# Substitutions in a minibinder against a DUF1638 protein

The target is a DUF1638 domain-containing protein from Desulfitobacterium.

Target sequence: MHTNPNGLVIACKVLKDQLEVLGDLPYETIYLEQGLHRTPKLLTEEIQGVIDKNPHYNLIILGYGLCSRAVIGLRARPHQTMIIPRIDDCIGLSLGERAKYFEQFKLYPGTYYFTKGWTEVGEDPLKEYKRTVEKYDEETAEWTIRSLLANYVRTVYIKTSELDDKLAVDYIKEFARFFNLRYEEMTGSLDYLQKLIFGPWDKDFIVVKGEALTDERFASPNL

Starting binder: SRRRRRARRLMRKVVAAYRDRLEEYGGEYPDEDEEFEARLNGGEDVTLQELIDILRGWFRALQQ

Structure prediction before any mutation:
């Protein structure tokens, strides 16, 4: 049996620009569409399919959090180690530390977050509004899409200096005005993503070998 | 009544938009949402709150 020291990264496409800022990644990287979060079972099947097709890698790194439980039940082969960030979603990765994510969620519920990458390749209510108007009509779009944001009060642009972009700012301000939300900015960090790719994989990560990923692994021992 | 018929027509359009979007991503239509749609199309009483709850469940990719 041949041990392969190389790794495979499977990540949500909204993280692509941030991961590229880290430089040349040491691992092959496969991106999946953010819209798959609409159908968590299909997202699970897509991720598992990629894992199954790639038995040569010793290391499988997931650029996903819990993601509506889509990662629960994923299993790599017995020789493969799987690394998952212990966070609910990709927004926590972009904030750069797990504690910052939980603080924001506790203090400021009803927040819609963006990164530059999310504005470019992610699904969001403004894009869906425009698509619904195009295919149906404004009454349908108004009723469906504004209802989704009824409990939101602000939108936050998570900025990293390497990726900051006036087009992203303009888009997110348009989003905020359209939905009558406060526009705010926060400084993000690539630290969590850097640790995901390069280690060390401390308590903010789940490391699994020889067993399926379970939701108990996402519970914080100290939070 | 006329108002009731207008509201029902809007609800049917809204459900159609949801189904269309779910199918675009290849998703399975949940059994509970099929039950709601069957009640709606069969003329049974449905509430606006029920529709809002289903919309939030169907549009997971749009919510955080």
């Amino acid at each position: 049996m041949h041990t392969n020291p190389n790794g495979l990264v499977i990540a949500c496409k909204v993280l692509k620009d941030q991961l590229e800022v880290l430089g040349d990644l040491p691992y092959e990287t496969i991106y999946l569409e953010q819209g798959l979060h609409r159908t968590p079972k299909l997202l699970t099947e897509e991720i598992q399919g990629v894992i199954d097709k790639n038995p040569h890698y010793n290391l499988i790194i997931l650029g996903y959090g819990l993601c509506s439980r889509a990662v629960i039940g994923l299993r790599a082969r017995p020789h493969q180690t799987m690394i998952i960030p212990r966070i609910d979603d990709c927004i926590g990765l972009s904030l750069g530390e797990r504690a910052k994510y939980f603080e924001q969620f506790k203090l400021y519920p009803g927040t819609y977050y963006f990164t530059k990458g999310w504005t470019e390749v992610g699904e969001d209510p403004l894009k869906e509004y425009k698509r619904t108007v195009e295919k149906y009509d404004e009454e349908t779009a108004e009723w469906t899409i504004r209802s989704l944001l009824a409990n939101y009060v602000r939108t936050v642009y998570i900025k990293t200096s390497e990726l900051d972009d006036k087009l992203a700012v303009d888009y997110i301000k348009e989003f905020a005005r359209f939905f009558n939300l406060r526009y705010e900015e926060m400084t993000g960090s690539l630290d969590y993503l850097q640790k995901l790719i390069f280690g060390p994989w401390d308590k903010d990560f789940i490391v699994v070998k020889g067993e399926a990923l379970t939701d108990e692994r996402f519970a914080s021992p100290n939070l | 009544s006329r108002r009731r018929r207008r509201a029902r027509r809007l609800m049917r359009k809204v459900v159609a938009a949801y189904r269309d979007r779910l199918e675009e991503y290849g998703g399975e239509y949940p059994d509970e949402d099929e039950e709601f749609e069957a009640r709606l199309n069969g003329g049974e009483d449905v509430t606006l709150q029920e529709l809002i709850d289903i919309l939030r469940g169907w549009f997971r990719a749009l919510q955080q």

All structures and binding effects here are computed estimates, untested by experiment.

## Round 1

True or false: the K13R+F59Y variant and the starting binder bind about equally?

Prediction: False; the variant binds worse. Originally, binder K13 forms a salt bridge with target D137, and binder F59 rests against target E128, I145 and L148. The variant cannot be placed reliably, so contacts do not explain the loss. The starting binder remains the current lead.

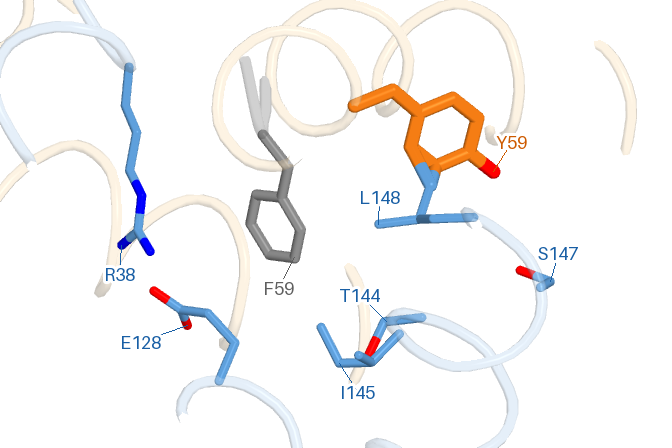
F59Y near target E128, I145 and L148, with the old side chain gray, the new one orange and target residues blue. The close-ups each come from a single predicted structure, whose polar contacts are dashed; the discussion ignores those that don't recur across predictions.

## Round 2

Is L10P+L62T likely to improve, impair or maintain binding?

Prediction: It likely impairs it, and no dependable pose emerges. Proline may disturb the binder's first helix where it meets target E139 and W143, and threonine may underfill leucine's place among target E123, D124, P125, E128 and L148.

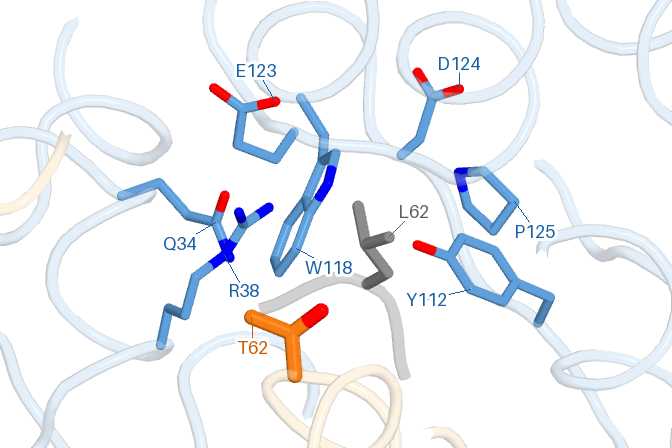
L62T, overlaid on the earlier pose, near target Y112, E123 and P125.

## Round 3

Briefly, what does L48Q+F59Y do to binding?

Prediction: Improves it, making this the current lead. Binder Q48 still lies against target W143. Binder Y59 keeps phenylalanine's partners and adds target R38, while binder Q63 gains target L148. Tyrosine's hydroxyl may suit this partly charged site, though the round cannot separate the two substitutions.

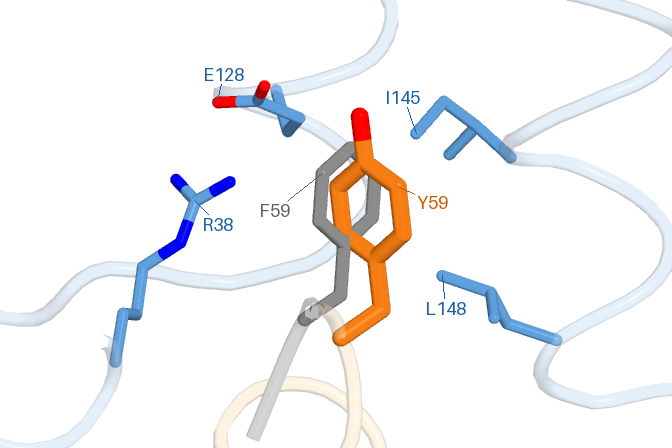
F59Y among target R38, E128, I145 and L148.

## Round 4

Does A17I+L62R weaken binding?

Prediction: Yes, greatly. In the current lead, A17 touches target Y136, and L62 nestles among target residues including R38, P125 and L148. Larger side chains may crowd either site, but the variant's placement is too uncertain to tell.

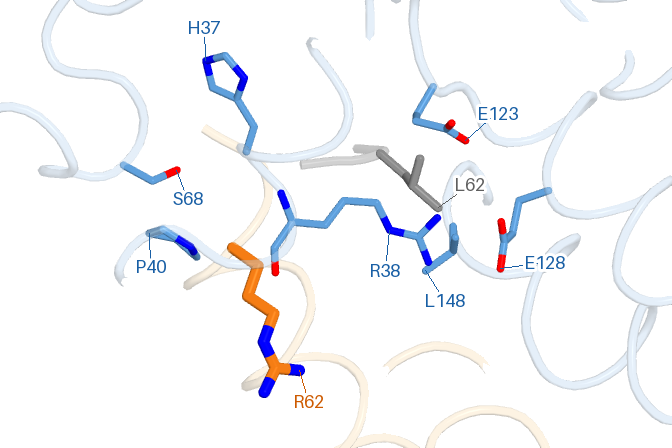
L62R, overlaid on the earlier pose, near target R38, E123 and E128.

## Round 5

True or false: A17V+L55V leaves binding about the same?

Prediction: False; binding is worse. Binder V17 still meets target Y136, and binder K13 gains target T140. Binder V55 keeps target T144 but loses W143, suggesting that valine is too short to reach the ring.

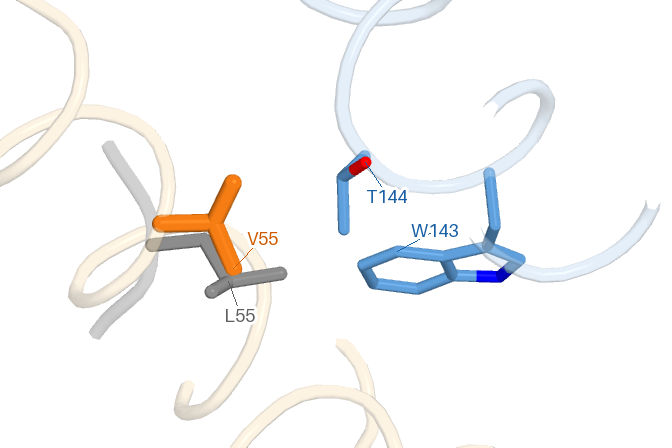
L55V beside target W143 and T144.

## Round 6

Would you expect L55V+Q64E to improve, impair or maintain binding?

Prediction: It likely impairs it. Binder V55 trades target W143 and T144 for L148. Binder E64 leaves target Y112 and Y113 for S68. Although binder Q63 takes over those tyrosines, binder L62 loses its backbone hydrogen bond to target Y112, so the binder's tip may sit less well.

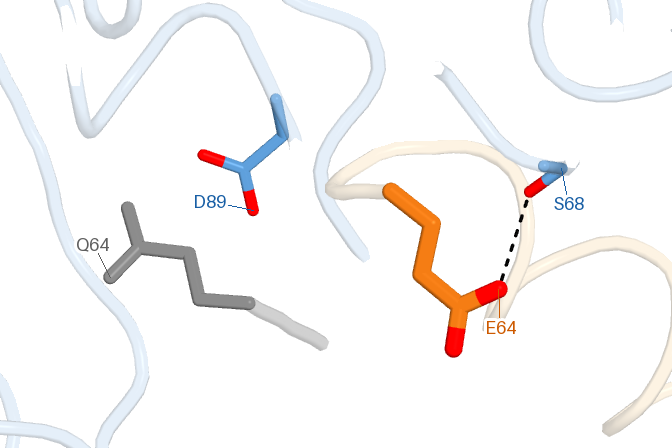
Q64E near target S68 and D89, with the old binder overlaid on the new pose.

## Round 7

In short, how does D20L+R60Q affect binding?

Prediction: Impairs it. Binder D20 makes a salt bridge to target K135 and a hydrogen bond to target Y136. Leucine can make neither and merely leans on the lysine, a plausible cost. Binder position 60 only grazes target S68 either way.

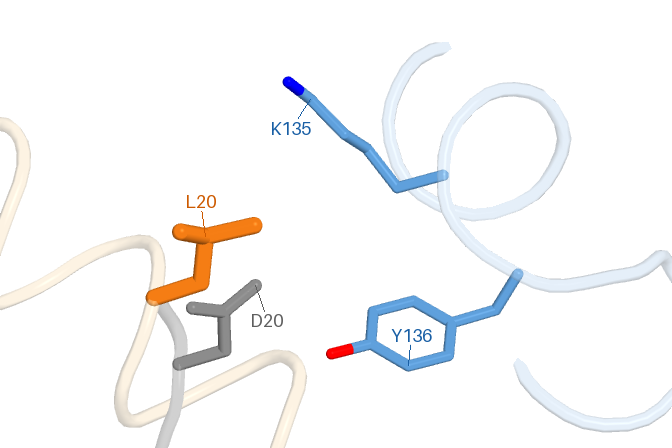
D20L beside target K135 and Y136.

## Round 8

Does A17H+R60V+Q63N make a weaker binder?

Prediction: Yes, weaker. Binder H17 adds hydrogen bonds to target E128 and T132, binder N63 bonds to target Y152 but leaves L148, and binder V60 stays marginal. Meanwhile, binder A61 and L62 lose target R38 and E128, respectively. Lost packing may outweigh the new bonds.

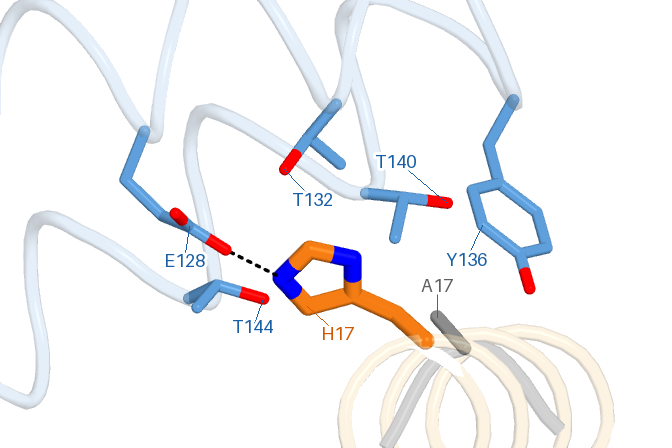
A17H near target E128, T132 and Y136.

## Round 9

True or false: the R21Q variant and the current lead bind about equally?

Prediction: False; the variant binds better and becomes the current lead. Binder R21 pairs with target E128 but sits near the positive target residues R38 and R131. Neutral glutamine only brushes the surface, so relief from repulsion probably outweighs the lost salt bridge.

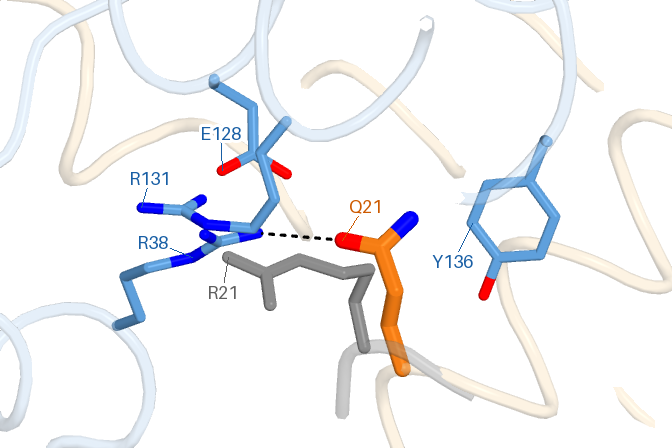
R21Q among target R38, E128, R131 and Y136.

## Round 10

Is K13R+I52A+Q63R likely to improve, impair or maintain binding?

Prediction: It likely improves it, and all three substitutions carry forward. Binder R13 keeps the salt bridges to target D137 and E139, while binder A52 largely withdraws from target W143. Where binder Q63 made only glancing contact, R63 lies along target L148 and hydrogen-bonds to its backbone and to target Y152. That closer fit may help, but no substitution is isolated.

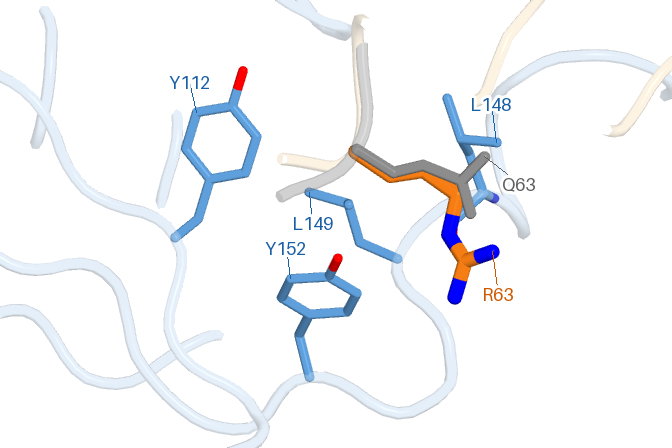
Q63R near target Y112, L148 and Y152.

## Round 11

Briefly, what does L55Q+W58S do to binding?

Prediction: Impairs it severely, leaving no trustworthy pose. Binder L55 covers target W143, and binder W58 lies against target R38 and T39. Polar replacements probably sacrifice that packing and may also loosen the binder's fold.

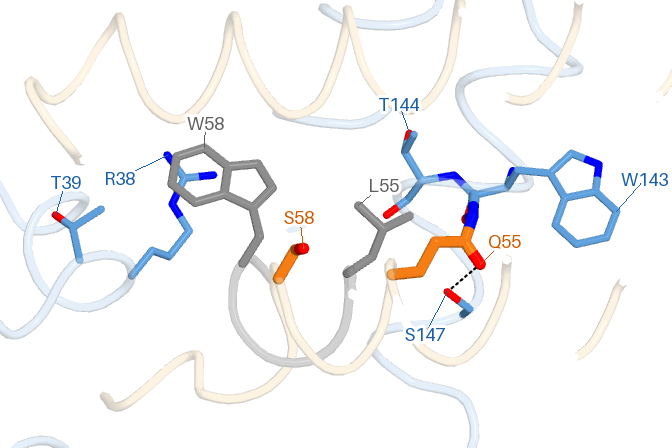
L55Q+W58S near target R38, T39 and W143.

## Round 12

Does Q21R+Q64R weaken binding?

Prediction: Yes, by a wide margin. Binder R21 returns a positive charge beside target R38 and R131. Binder R64 abandons target I91, Y112 and Y113 for F105, giving up a hydrogen bond to the target backbone. Either change could contribute.

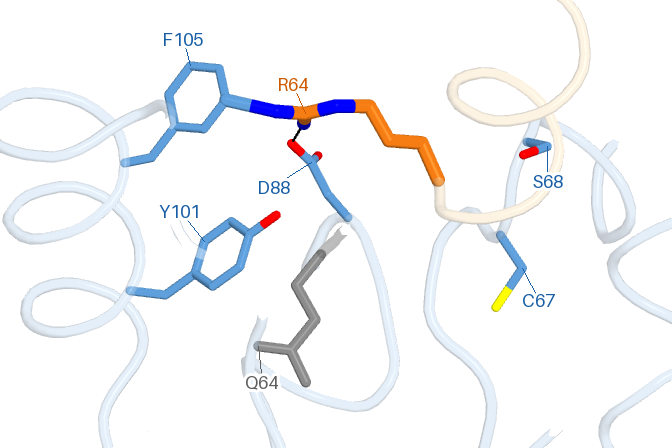
Q64R near target D88, Y101 and F105, with the old binder overlaid on the new pose.

## Round 13

True or false: E28Q+Q64N leaves binding about the same?

Prediction: False; binding is far worse. Binder loop position 28 loses a faint contact with target K41. Binder N64 keeps target Y112 and the bond to the Y113 backbone, but no longer packs against I91 or Y113. Shorter reach may matter, though these modest changes do not clearly explain so large a drop.

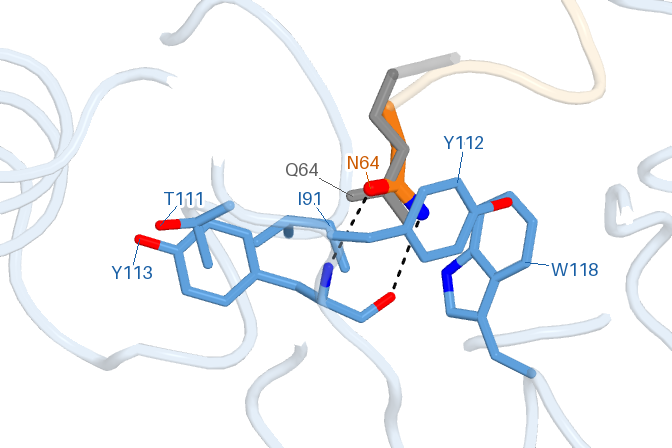
Q64N near target I91, Y112 and Y113.

## Round 14

Would you expect A61M to improve, impair or maintain binding?

Prediction: It likely impairs it sharply. Binder A61 tucks against target H37 and R38. With methionine, those contacts vanish and the binder shifts, its backbone bonding to target S68. The site seems to lack room for a long side chain.

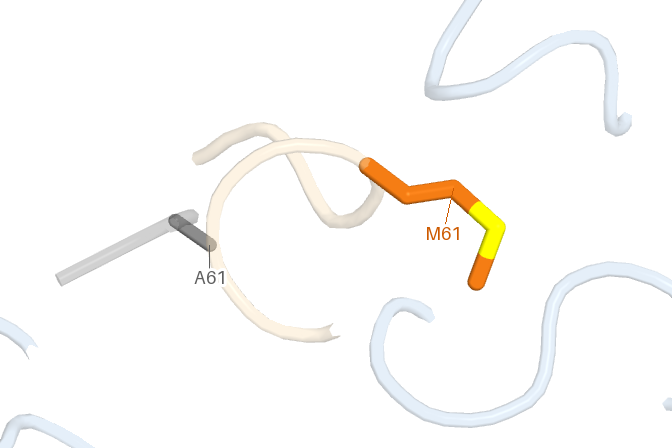
A61M, with the old binder overlaid on the new pose and no target residue near enough to draw.

## Round 15

In short, how does L62M affect binding?

Prediction: Impairs it greatly. Binder L62 fits among target R38, E123, D124, P125, E128 and L148, its backbone bonding to target Y112. Methionine retains only target R38. Both side chains are hydrophobic, so leucine's branched shape probably matters.

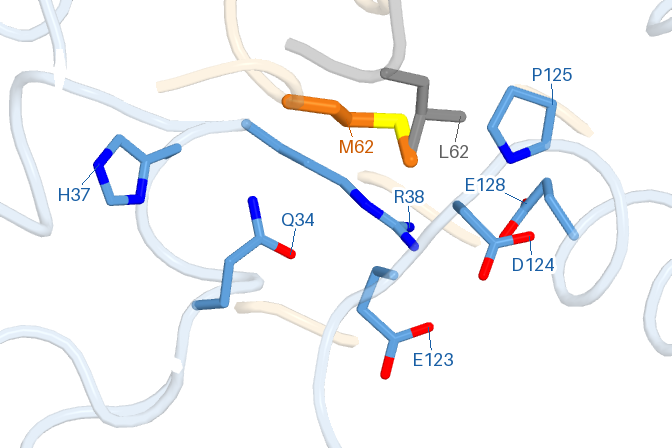
L62M among target R38, E123, P125 and E128.

## Round 16

Does Y59F make a weaker binder?

Prediction: Yes, much weaker. Binder F59 keeps target E128, T144 and L148 but loses I145. This isolates the hydroxyl as valuable in the current lead, although the contacts scarcely account for the size of the effect.

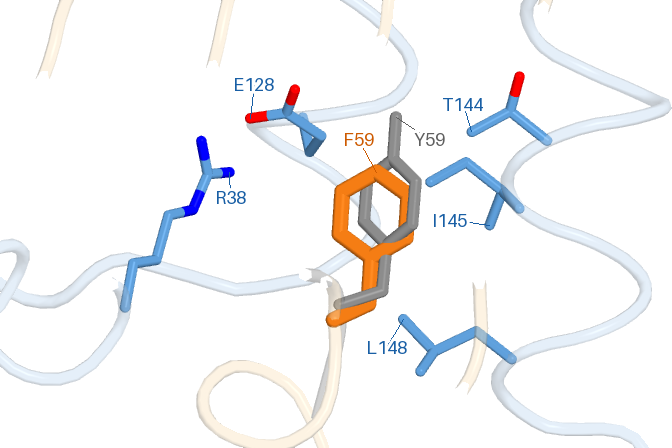
Y59F near target E128, T144, I145 and L148.

## Round 17

True or false: the Q21R variant and the current lead bind about equally?

Prediction: False; the variant binds far worse. Binder Q21 hydrogen-bonds to target R38. Arginine instead bonds to target E128 and T132 but approaches the like charges of target R38 and R131, while binder E24 loses its salt bridge to target K135. As in round 9, repulsion seems the likely cause.

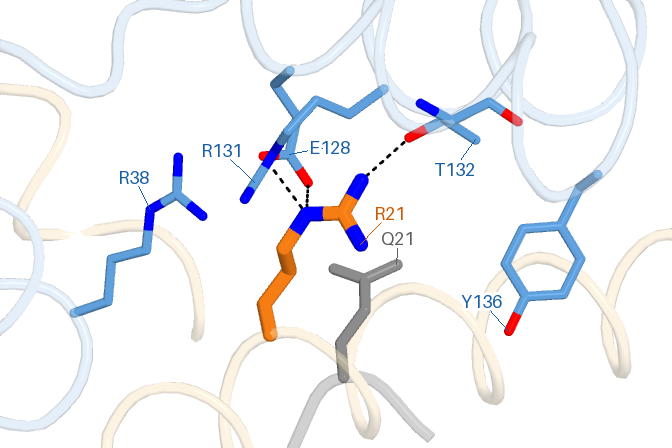
Q21R among target R38, E128, R131 and T132.

## What does this target want from a binder?

The best design carries K13R+R21Q+L48Q+I52A+F59Y+Q63R and is predicted to bind far better than the start, with a confidently modeled interface.

Final binder: SRRRRRARRLMRRVVAAYRDQLEEYGGEYPDEDEEFEARLNGGEDVTQQELADILRGWYRALRQ

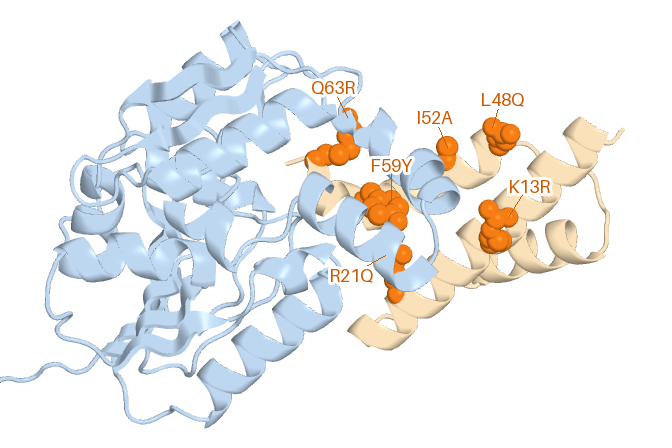
The final complex, with the target pale blue, the binder pale orange and side chains that differ from the start as orange spheres.

The predictions favor a closely fitted end to the binder's third helix. Single substitutions support tyrosine at 59, a small alanine at 61 and leucine at 62. Evidence from combined substitutions, which is less certain, favors hydrophobic L55 and W58, R63 against target L148, and Q64 against target Y112 and Y113.

On the binder's first helix, they favor matching the local charge, most clearly with neutral Q21 beside target R38 and R131. The final model also pairs binder R6 and R13 with the acidic patch at target D137 and E139, and binder D20 and E24 with target K135. Binder L10 and V14 help cover target W143, and a small binder A17 meets target Y136.

The predictions argue against arginine at 21, phenylalanine at 59, bulk at 61 and even a conservative replacement of leucine at 62.